The target is peptidyl-tRNA hydrolase from Bacteroidota.

Target sequence: MANNEPKQVLVWRADLRNSNGQKVRTGKIAAQLAHASLGAILNYNLCDYTKLPTPVRQWLEGRFTKICVSVDSEHELLEIYNKAIQTGINVKLIKDAGLTEFNGVPTLTCLCLGPDYPSVIDPITSHLRLL

Starting nanobody binder, numbered sequentially along the chain: DVQLVESGGGLVHPGGSLRLSCAASGRTFSIQTMGWFRQAPGKDREFVAAIDLDVDITYYADSVQGRFTISRDNDKNSVYLQMNSLKPEDTAVYYCAAKHGTIGVFKPEYYDYWGRGTQVTVSS

In silico complex, binder last:
Amino acid sequence: MANNEPKQVLVWRADLRNSNGQKVRTGKIAAQLAHASLGAILNYNLCDYTKLPTPVRQWLEGRFTKICVSVDSEHELLEIYNKAIQTGINVKLIKDAGLTEFNGVPTLTCLCLGPDYPSVIDPITSHLRLL
Amino acid sequence: DVQLVESGGGLVHPGGSLRLSCAASGRTFSIQTMGWFRQAPGKDREFVAAIDLDVDITYYADSVQGRFTISRDNDKNSVYLQMNSLKPEDTAVYYCAAKHGTIGVFKPEYYDYWGRGTQVTVSS
């Protein structure tokens, strides 16, 4: 049981609809969340592995634990982003260009927090529904 | 590497305005955050404003909120700081800074690249 195991928490905007008013296709959601997960790690200087924060290195050496949760608005997504910035928690926010799915309007779709310990991330995300 | 060059500093009366510019050149493709810091004589370098270039989200120190505006051009090579309603307390050398990612956006030690600074003086 990995209660203190470092994790990423991915947050999807479940309110998003494509140009036809339908839910975003599963493949697009998966690609956006993958982008967020990768982007969050690329916030670090991976060339100097030994200087990575301990939870980041532990996550990279482990099983890449990820928890996916959702919010229902851009406002809620931005509240999470801003809280992470203010408290120094690593975050990557994704803006999709919107060319095929969102009527050409650039759209904030998701974000990734961490990797970090649950005690650091959970205050921000523990109330959110699992995706 | 990345080079940052500030311009637009000067002397202005209280209540006046200045616009600072920062031009980035070199290997800029991986820069995600640009910001402004300032340092008054005898004080530590302090955060003024930053912008996340991927999502165009901006942050300001409480002391400049509502008076200063950070912006950028579309190619992410330049950022600007519009400074309105200037006060004598705003007198400082203003530094442009850039970094990867968003970790430590308010902390100068997390920024990888720095300009040489431009003087802003607010005086009668």
């Amino acid at each position: 049981m990995a209660n203190n195991e470092p994790k990423q928490v991915l947050v999807w905007r479940a309110d998003l609809r494509n140009s036809n008013g339908q839910k975003v296709r599963t493949g697009k959601i998966a690609a956006q969340l993958a982008h967020a997960s990768l982007g969050a790690i690329l916030n670090y200087n991976l060339c100097d592995y030994t200087k990575l924060p301990t939870p980041v290195r532990q996550w990279l050496e482990g099983r890449f634990t990820k928890i996916c949760v959702s919010v229902d608005s851009e406002h809620e997504l931005l509240e999470i982003y801003n809280k992470a910035i203010q408290t120094g928690i690593n975050v990557k926010l994704i803006k999709d260009a919107g060319l095929t799915e969102f009527n050409g309007v650039p759209t904030l779709t998701c974000l990734c927090l961490g990797p970090d310990y649950p005690s650091v991330i959970d205050p921000i995300t523990s109330h959110l529904r699992l995706l | 590497d990345v080079q940052l060059v500030e311009s637009g500093g000067g002397l202005v009366h209280p209540g006046g305005s200045l616009r600072l510019s920062c031009a980035a050149s070199g290997r800029t493709f991986s820069i995600q955050t640009m910001g402004w810091f300032r340092q008054a004589p005898g004080k530590d370098r302090e955060f003024v404003a930053a912008i996340d270039l991927d999502v165009d989200i901006t942050y300001y120190a409480d002391s400049v909120q509502g008076r200063f505006t950070i912006s950028r051009d579309n190619d992410k090579n330049s950022v600007y700081l519009q400074m309105n309603s200037l006060k004598p307390e705003d007198t400082a050398v203003y530094y442009c800074a850039a970094k990867h990612g968003t970790i430590g956006v308010f902390k100068p030690e997390y920024y990888d690249y720095w300009g040489r600074g431009t003087q802003v003086t607010v005086s009668s």

None of these binders has been made or tested, and all structures and binding effects are predictions.

Once I57Y/G104S is introduced, the predicted interaction with the target weakens. In the binder's CDR2, Ile57 rests against Tyr81 of a target helix. The larger tyrosine keeps that contact, reaches the target's Leu78 and hydrogen-bonds to its Asn82. In CDR3, neither glycine nor serine at 104 touches the target steadily, but nearby Thr102 loses its packing against the target's Ile85. The two effects cannot be separated here, and the starting design remains the template, the best design so far.

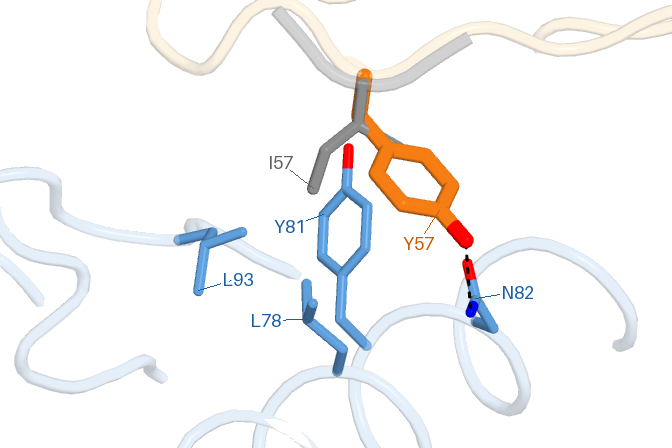
I57Y beside target Leu78, Tyr81, Asn82 and Leu93, with the old side chain gray, the new one orange and target residues blue. Dashes in these pictures mark polar contacts in a single prediction; the text follows the consensus of the predictions, so the two can differ.

Calculations indicate that Q32N favors complex formation. Gln32, in the binder's CDR1, hydrogen-bonds to Lys92 on a target strand. Asparagine, one methylene shorter, gives up that bond and only grazes the target's Asn43, while the binder's Val55 stops packing against target Lys95. These contacts do not explain the gain. Q32N joins the template.

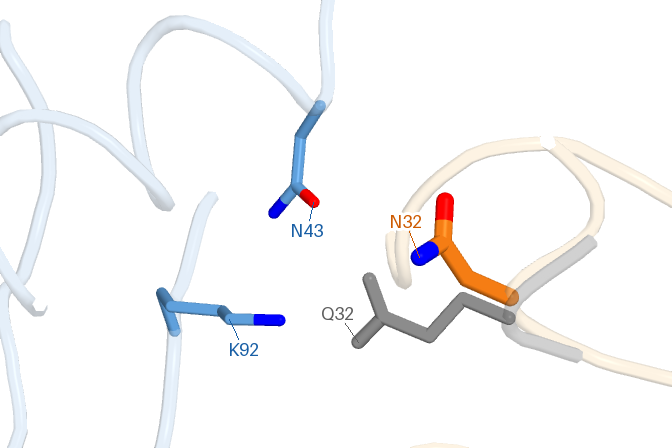
Q32N with target Asn43 and Lys92.

Modeling suggests that, with G104S alone, the binder loses affinity. Gly104 has no steady partner, and serine merely brushes Gly88 in a target loop. Glycine allows backbone angles that other residues resist, so it may help shape CDR3. This change could also account for the loss with I57Y/G104S. The template keeps glycine.

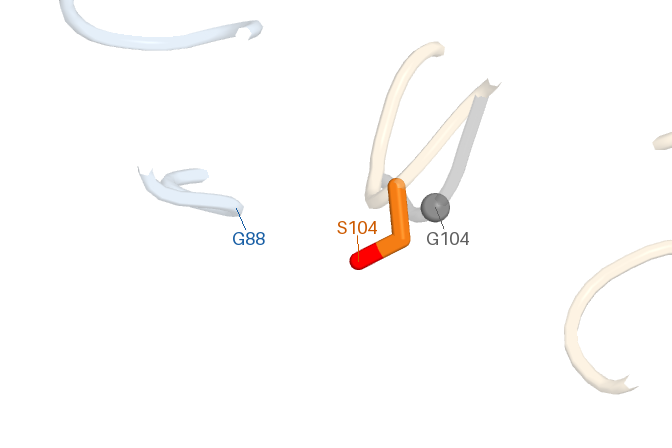
G104S near target Gly88.

T102P/V105A, within CDR3, is predicted to strongly disfavor binding. Thr102 packs against the target's Ile85 and hydrogen-bonds to the backbone of its strand residue Val91. Proline preserves the packing but, with neither a hydroxyl nor a backbone NH, loses the bond. Val105 also lies against Ile85, whereas the shorter alanine makes no steady contact. Either loss could be responsible, and added packing by the binder's Val55 and Ile103 does not compensate. Both changes are dropped.

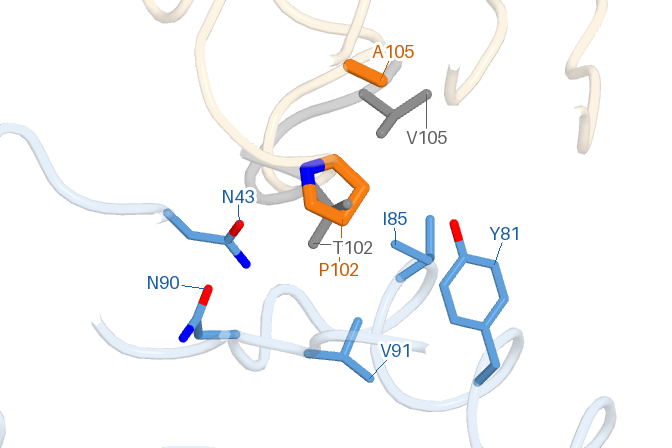
T102P/V105A with target Asn43, Tyr81, Ile85, Asn90 and Val91.

Relative to the template, I57Y alone is likely neutral for binding. Tyrosine again extends the contact from target Tyr81 to Leu78 and hydrogen-bonds to Asn82, and the binder's Ile103 gains packing against target Gly88. The site evidently has room for a ring, but a larger contact surface need not make a better design. Ile57 stays.

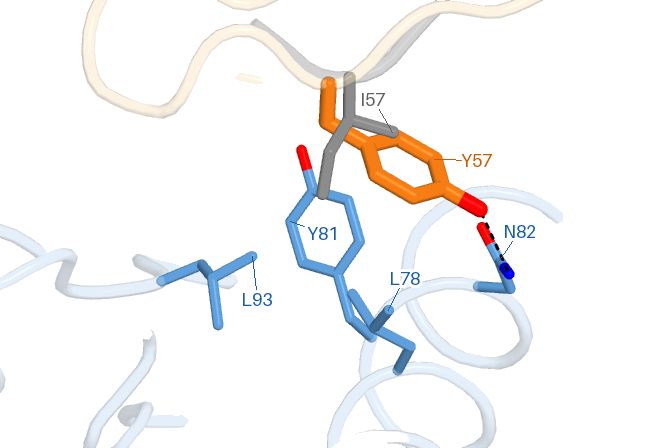
I57Y with target Leu78, Tyr81, Asn82 and Leu93.

With V105D in place, the predicted interaction weakens sharply. Valine offers a nonpolar surface to Ile85 on the target helix, whereas the aspartate candidate cannot be placed on the target with confidence. A plausible cause is the cost of stripping water from a carboxylate beside a hydrocarbon side chain. The template retains Val105.

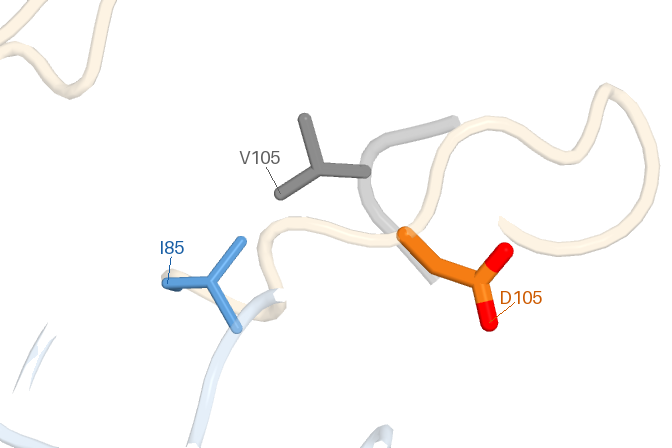
V105D beside target Ile85, with the candidate laid onto the template's pose.

The calculations show D52P/I103T disfavoring complex formation. In CDR2, Asp52 hydrogen-bonds to the target's Tyr81, which proline only skims. In CDR3, Ile103 lies against the target loop residues Tyr44 and Asn90, and the smaller threonine contacts Gly88 instead. The binder's Tyr59 also switches its hydrogen bond from target Tyr81 to Asn82, and its Val55 leaves target Leu108. With both loops disturbed, neither change can be singled out, and neither is kept.

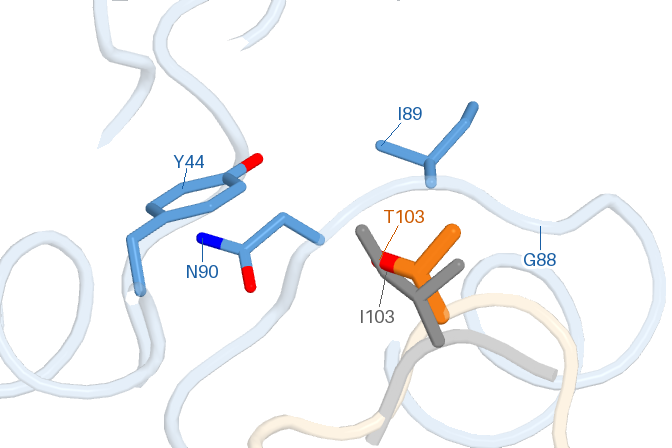
I103T with target Tyr44, Gly88, Ile89 and Asn90.

Upon D56E, the modeled binder retains its affinity. Asp56, in CDR2, forms a salt bridge with the target's strand residue Lys95 in the starting design, but only just reaches it in the present template. Glutamate carries the same charge on a longer arm and finds no steady partner, although neighboring Val55 regains its packing against Lys95. The charge pair seems to contribute little here, and Asp56 remains.

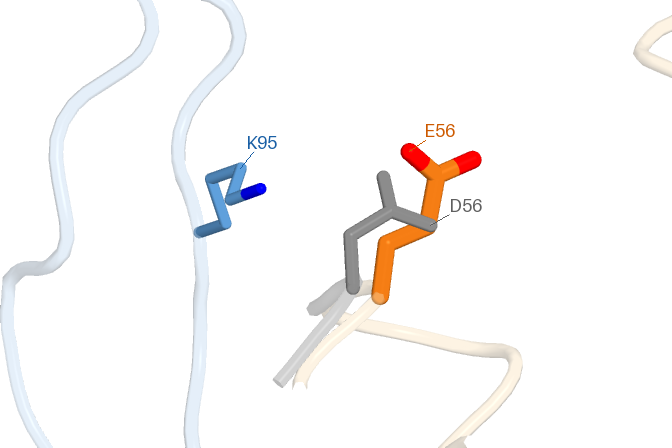
D56E near target Lys95.

V55I/I103V has a roughly neutral predicted influence on binding. The binder's Val55 packs against the target strand residues Leu93 and Leu108 and makes a backbone hydrogen bond to Lys95. Isoleucine keeps the bond and the Leu93 contact, exchanging Leu108 for Tyr81 and Lys95. At 103, valine holds target Asn90 but trades Tyr44 for Gly88. Elsewhere, the binder's His100 meets target Asn45 and its Gly101 forms a backbone bond with target Asn43, while its Asp52 loses the bond to Tyr81. Both changes preserve branched, nonpolar character, which may explain the even result. The template is unchanged.

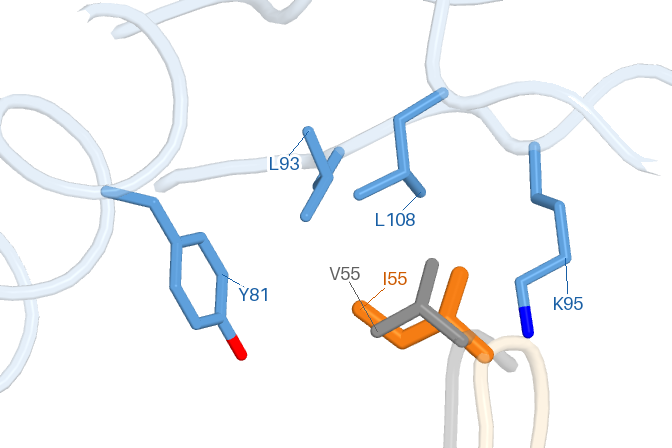
V55I with target Tyr81, Leu93, Lys95 and Leu108.

V55S is likely to be highly detrimental to binding. No reliable binding mode emerges for this candidate. Serine has the same backbone groups as valine, but its small, polar side chain is a poor cover for the target's Leu93 and Leu108. Together with the tolerance of isoleucine in the previous candidate, this suggests that position 55 needs nonpolar bulk. Valine stays.

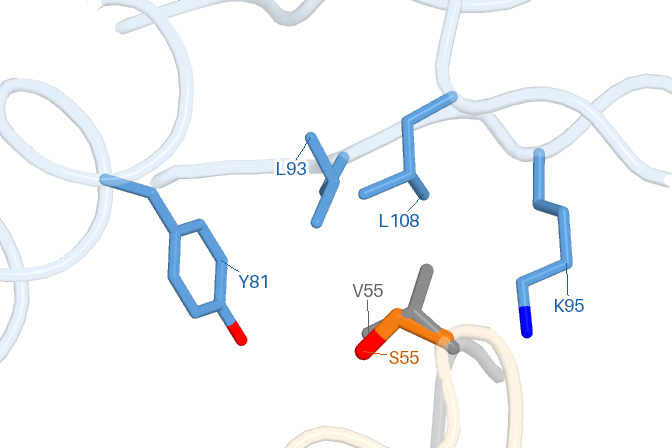
V55S with target Tyr81, Leu93, Lys95 and Leu108.

When F106I is introduced, the computed interaction weakens. Phe106, in CDR3, lays its ring against Ile85 and Gln86 of the target helix, but isoleucine makes no lasting contact. Hydrophobicity alone appears insufficient, and the reach and flat face of the ring probably matter. The template keeps phenylalanine.

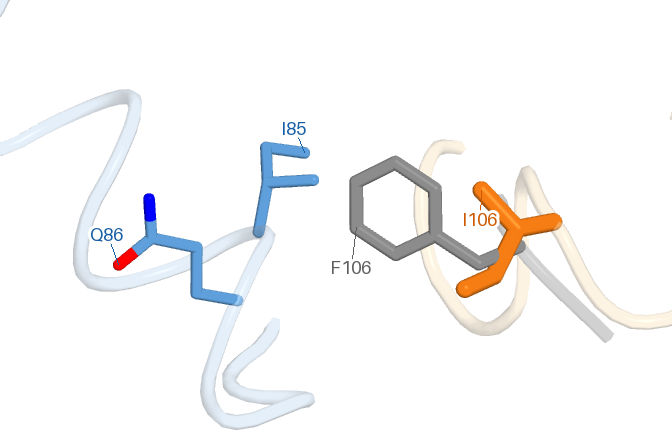
F106I with target Ile85 and Gln86.

By calculation, Y59N favors formation of the complex. Tyr59, in CDR2, hydrogen-bonds to target Tyr81 and packs against both it and Ile85. Asparagine makes only glancing contact with target Asn82 and Ile85, while the binder's Ile57 now reaches target Leu78. Removing the ring may let CDR2 settle more comfortably against the helix, although the contacts alone do not establish why. Y59N is carried into the template.

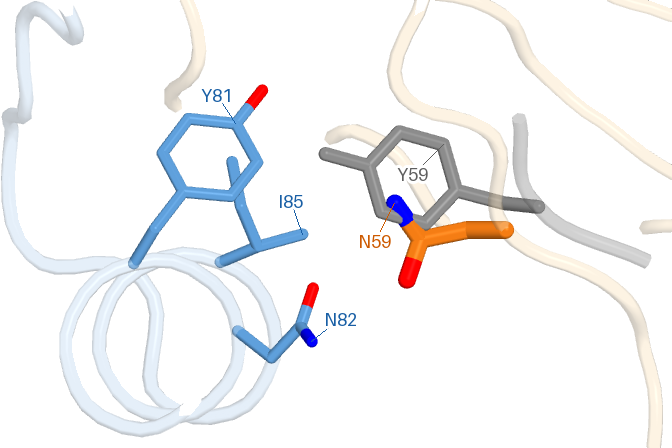
Y59N with target Tyr81, Asn82 and Ile85.

Modeling suggests that G101K/T102D costs the binder much of its affinity. In the template's CDR3, Gly101 lightly touches target Asn43, while Thr102 packs against target Ile85 and Val91 and hydrogen-bonds to the Val91 backbone. The candidate has no dependable docked structure, so its contacts cannot be read. Lysine might crowd the loop, or aspartate might put a charge against nonpolar side chains. The pair is discarded.

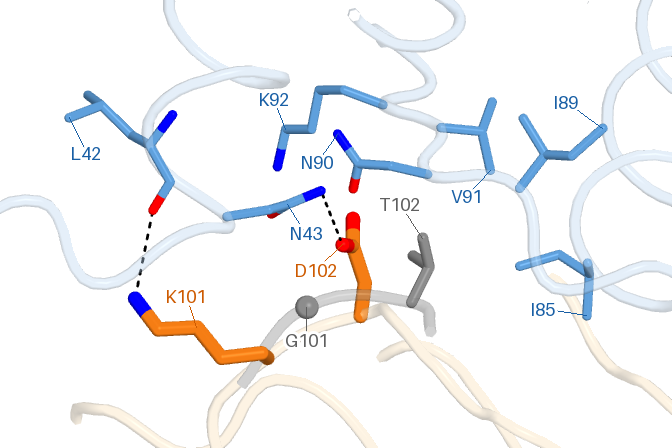
G101K/T102D with target Leu42, Asn43, Ile85, Ile89, Asn90, Val91 and Lys92.

H100K/I103Q, within CDR3, is predicted to favor binding. His100 hydrogen-bonds to the backbone of target Leu42 and packs against Asn43, and lysine keeps only the packing. Ile103, which in this template lies against target Ile89 and Asn90, becomes a glutamine that retains Asn90 and hydrogen-bonds to Tyr44 and the backbone of Gly88. An amide that can both donate and accept hydrogen bonds seems well suited to these target loops, though neither change is tried alone. The gain comes despite the binder's Ile57, Thr102 and Val105 losing their packing against Leu78, Val91 and Ile85, respectively. Both changes enter the template.

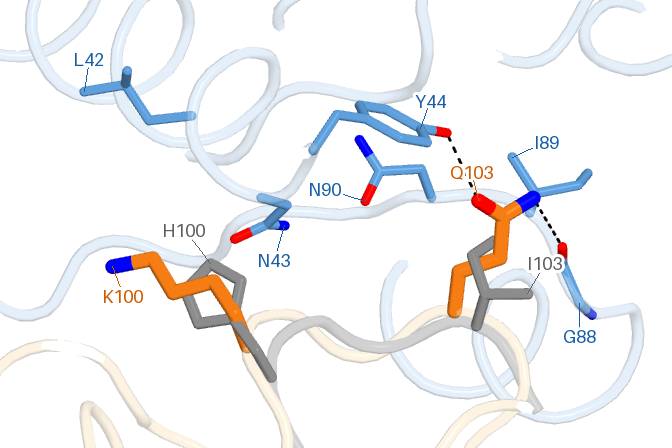
H100K/I103Q with target Leu42, Asn43, Tyr44, Gly88, Ile89 and Asn90.

Compared with this template, F106S is likely detrimental to binding. Serine abandons the contacts that phenylalanine makes with target Ile85 and Gln86. The binder's Asn32 gains a hydrogen bond to target Asn43 and its Thr102 packs against Val91 again, but these do not make up the difference. As with isoleucine, losing the broad ring is the probable cause, and Phe106 is retained.

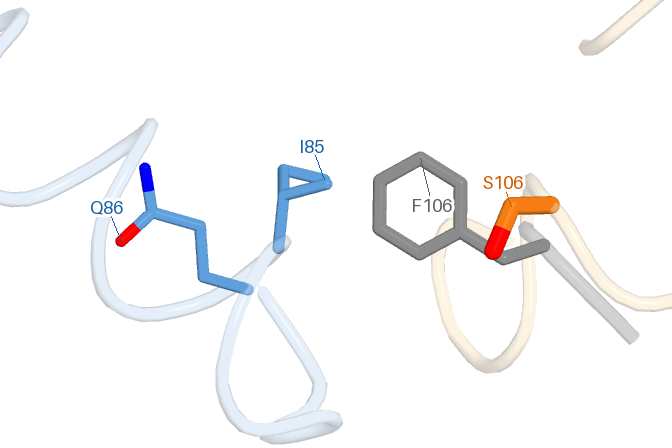
F106S with target Ile85 and Gln86.

Once I57Y/Q103S is made, the modeled interaction weakens. Tyr57 adds target Leu78 to the Tyr81 contact, this time without a bond to Asn82. Ser103 only skirts target Gly88, Ile89 and Asn90, losing glutamine's hydrogen bonds. Because I57Y alone is neutral on an earlier template, the likelier cause is that serine, though polar, is too short. Neither change is adopted.

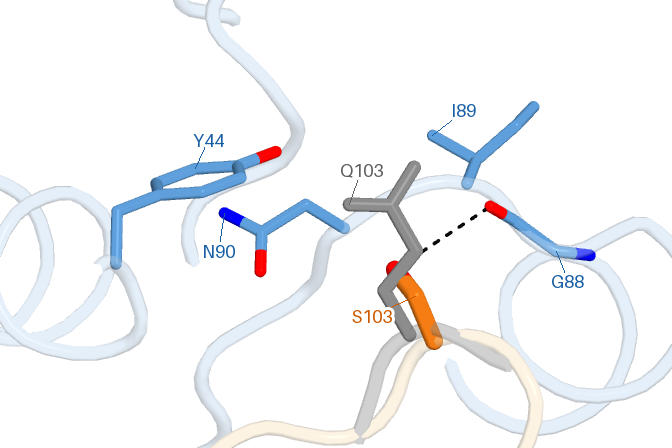
Q103S with target Tyr44, Gly88, Ile89 and Asn90.

Calculations indicate that T102G strongly disfavors complex formation. Glycine loses threonine's packing against target Ile85 and its hydrogen bond to the Val91 backbone, leaving only faint contacts. Neighboring Gln103 also loses its bond to target Gly88, and the return of the binder's Val105 to Ile85 is no remedy. This single change suggests that threonine anchors CDR3 with both its methyl and its hydroxyl, consistent with the poor showing of the proline and aspartate candidates. Thr102 stays.

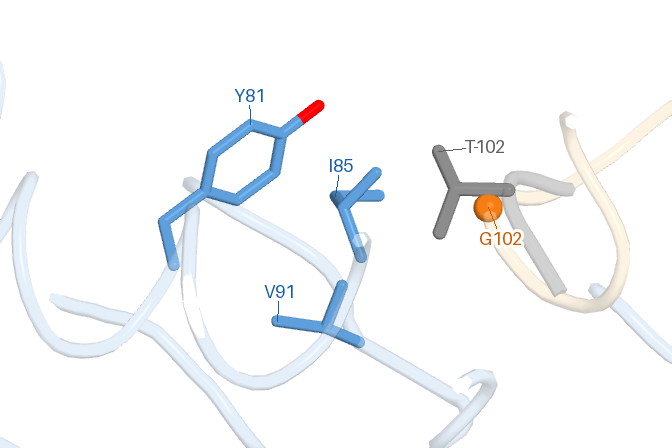
T102G with target Tyr81, Ile85 and Val91.

The best design is therefore Q32N/Y59N/H100K/I103Q, which has a confidently modeled interface and is predicted to bind far better than the starting nanobody.

Its sequence is: DVQLVESGGGLVHPGGSLRLSCAASGRTFSINTMGWFRQAPGKDREFVAAIDLDVDITNYADSVQGRFTISRDNDKNSVYLQMNSLKPEDTAVYYCAAKKGTQGVFKPEYYDYWGRGTQVTVSS

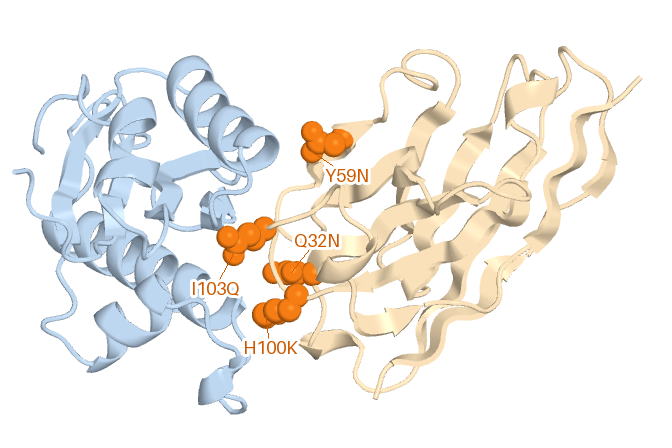
The final complex, with the target pale blue, the binder pale orange and the side chains that differ from the start as orange spheres.

For this target, the predictions favor a binder that covers the helix bearing Tyr81 and Ile85 while gripping the nearby strands and loops. In CDR2, they favor a branched, nonpolar residue at 55 against target Leu93, and accept isoleucine or tyrosine at 57 against Tyr81. The binder's Asp52 hydrogen-bonds to Tyr81 and its Asp54 forms a salt bridge with target Lys92, although neither is changed on its own. In CDR3, they favor threonine at 102 for Ile85 and the Val91 backbone, glycine at 104, and an aromatic ring at 106 against Ile85 and Gln86. Glutamine at 103, reaching target Tyr44 and Gly88, is favored in combination with lysine at 100, beside target Asn43. Asparagine is preferred at 32 and 59 despite making little contact. The changes to avoid are those that strip nonpolar bulk from 55, remove the threonine at 102 or the ring at 106, add a side chain at 104, or put a negative charge at 105 beside the target's Ile85.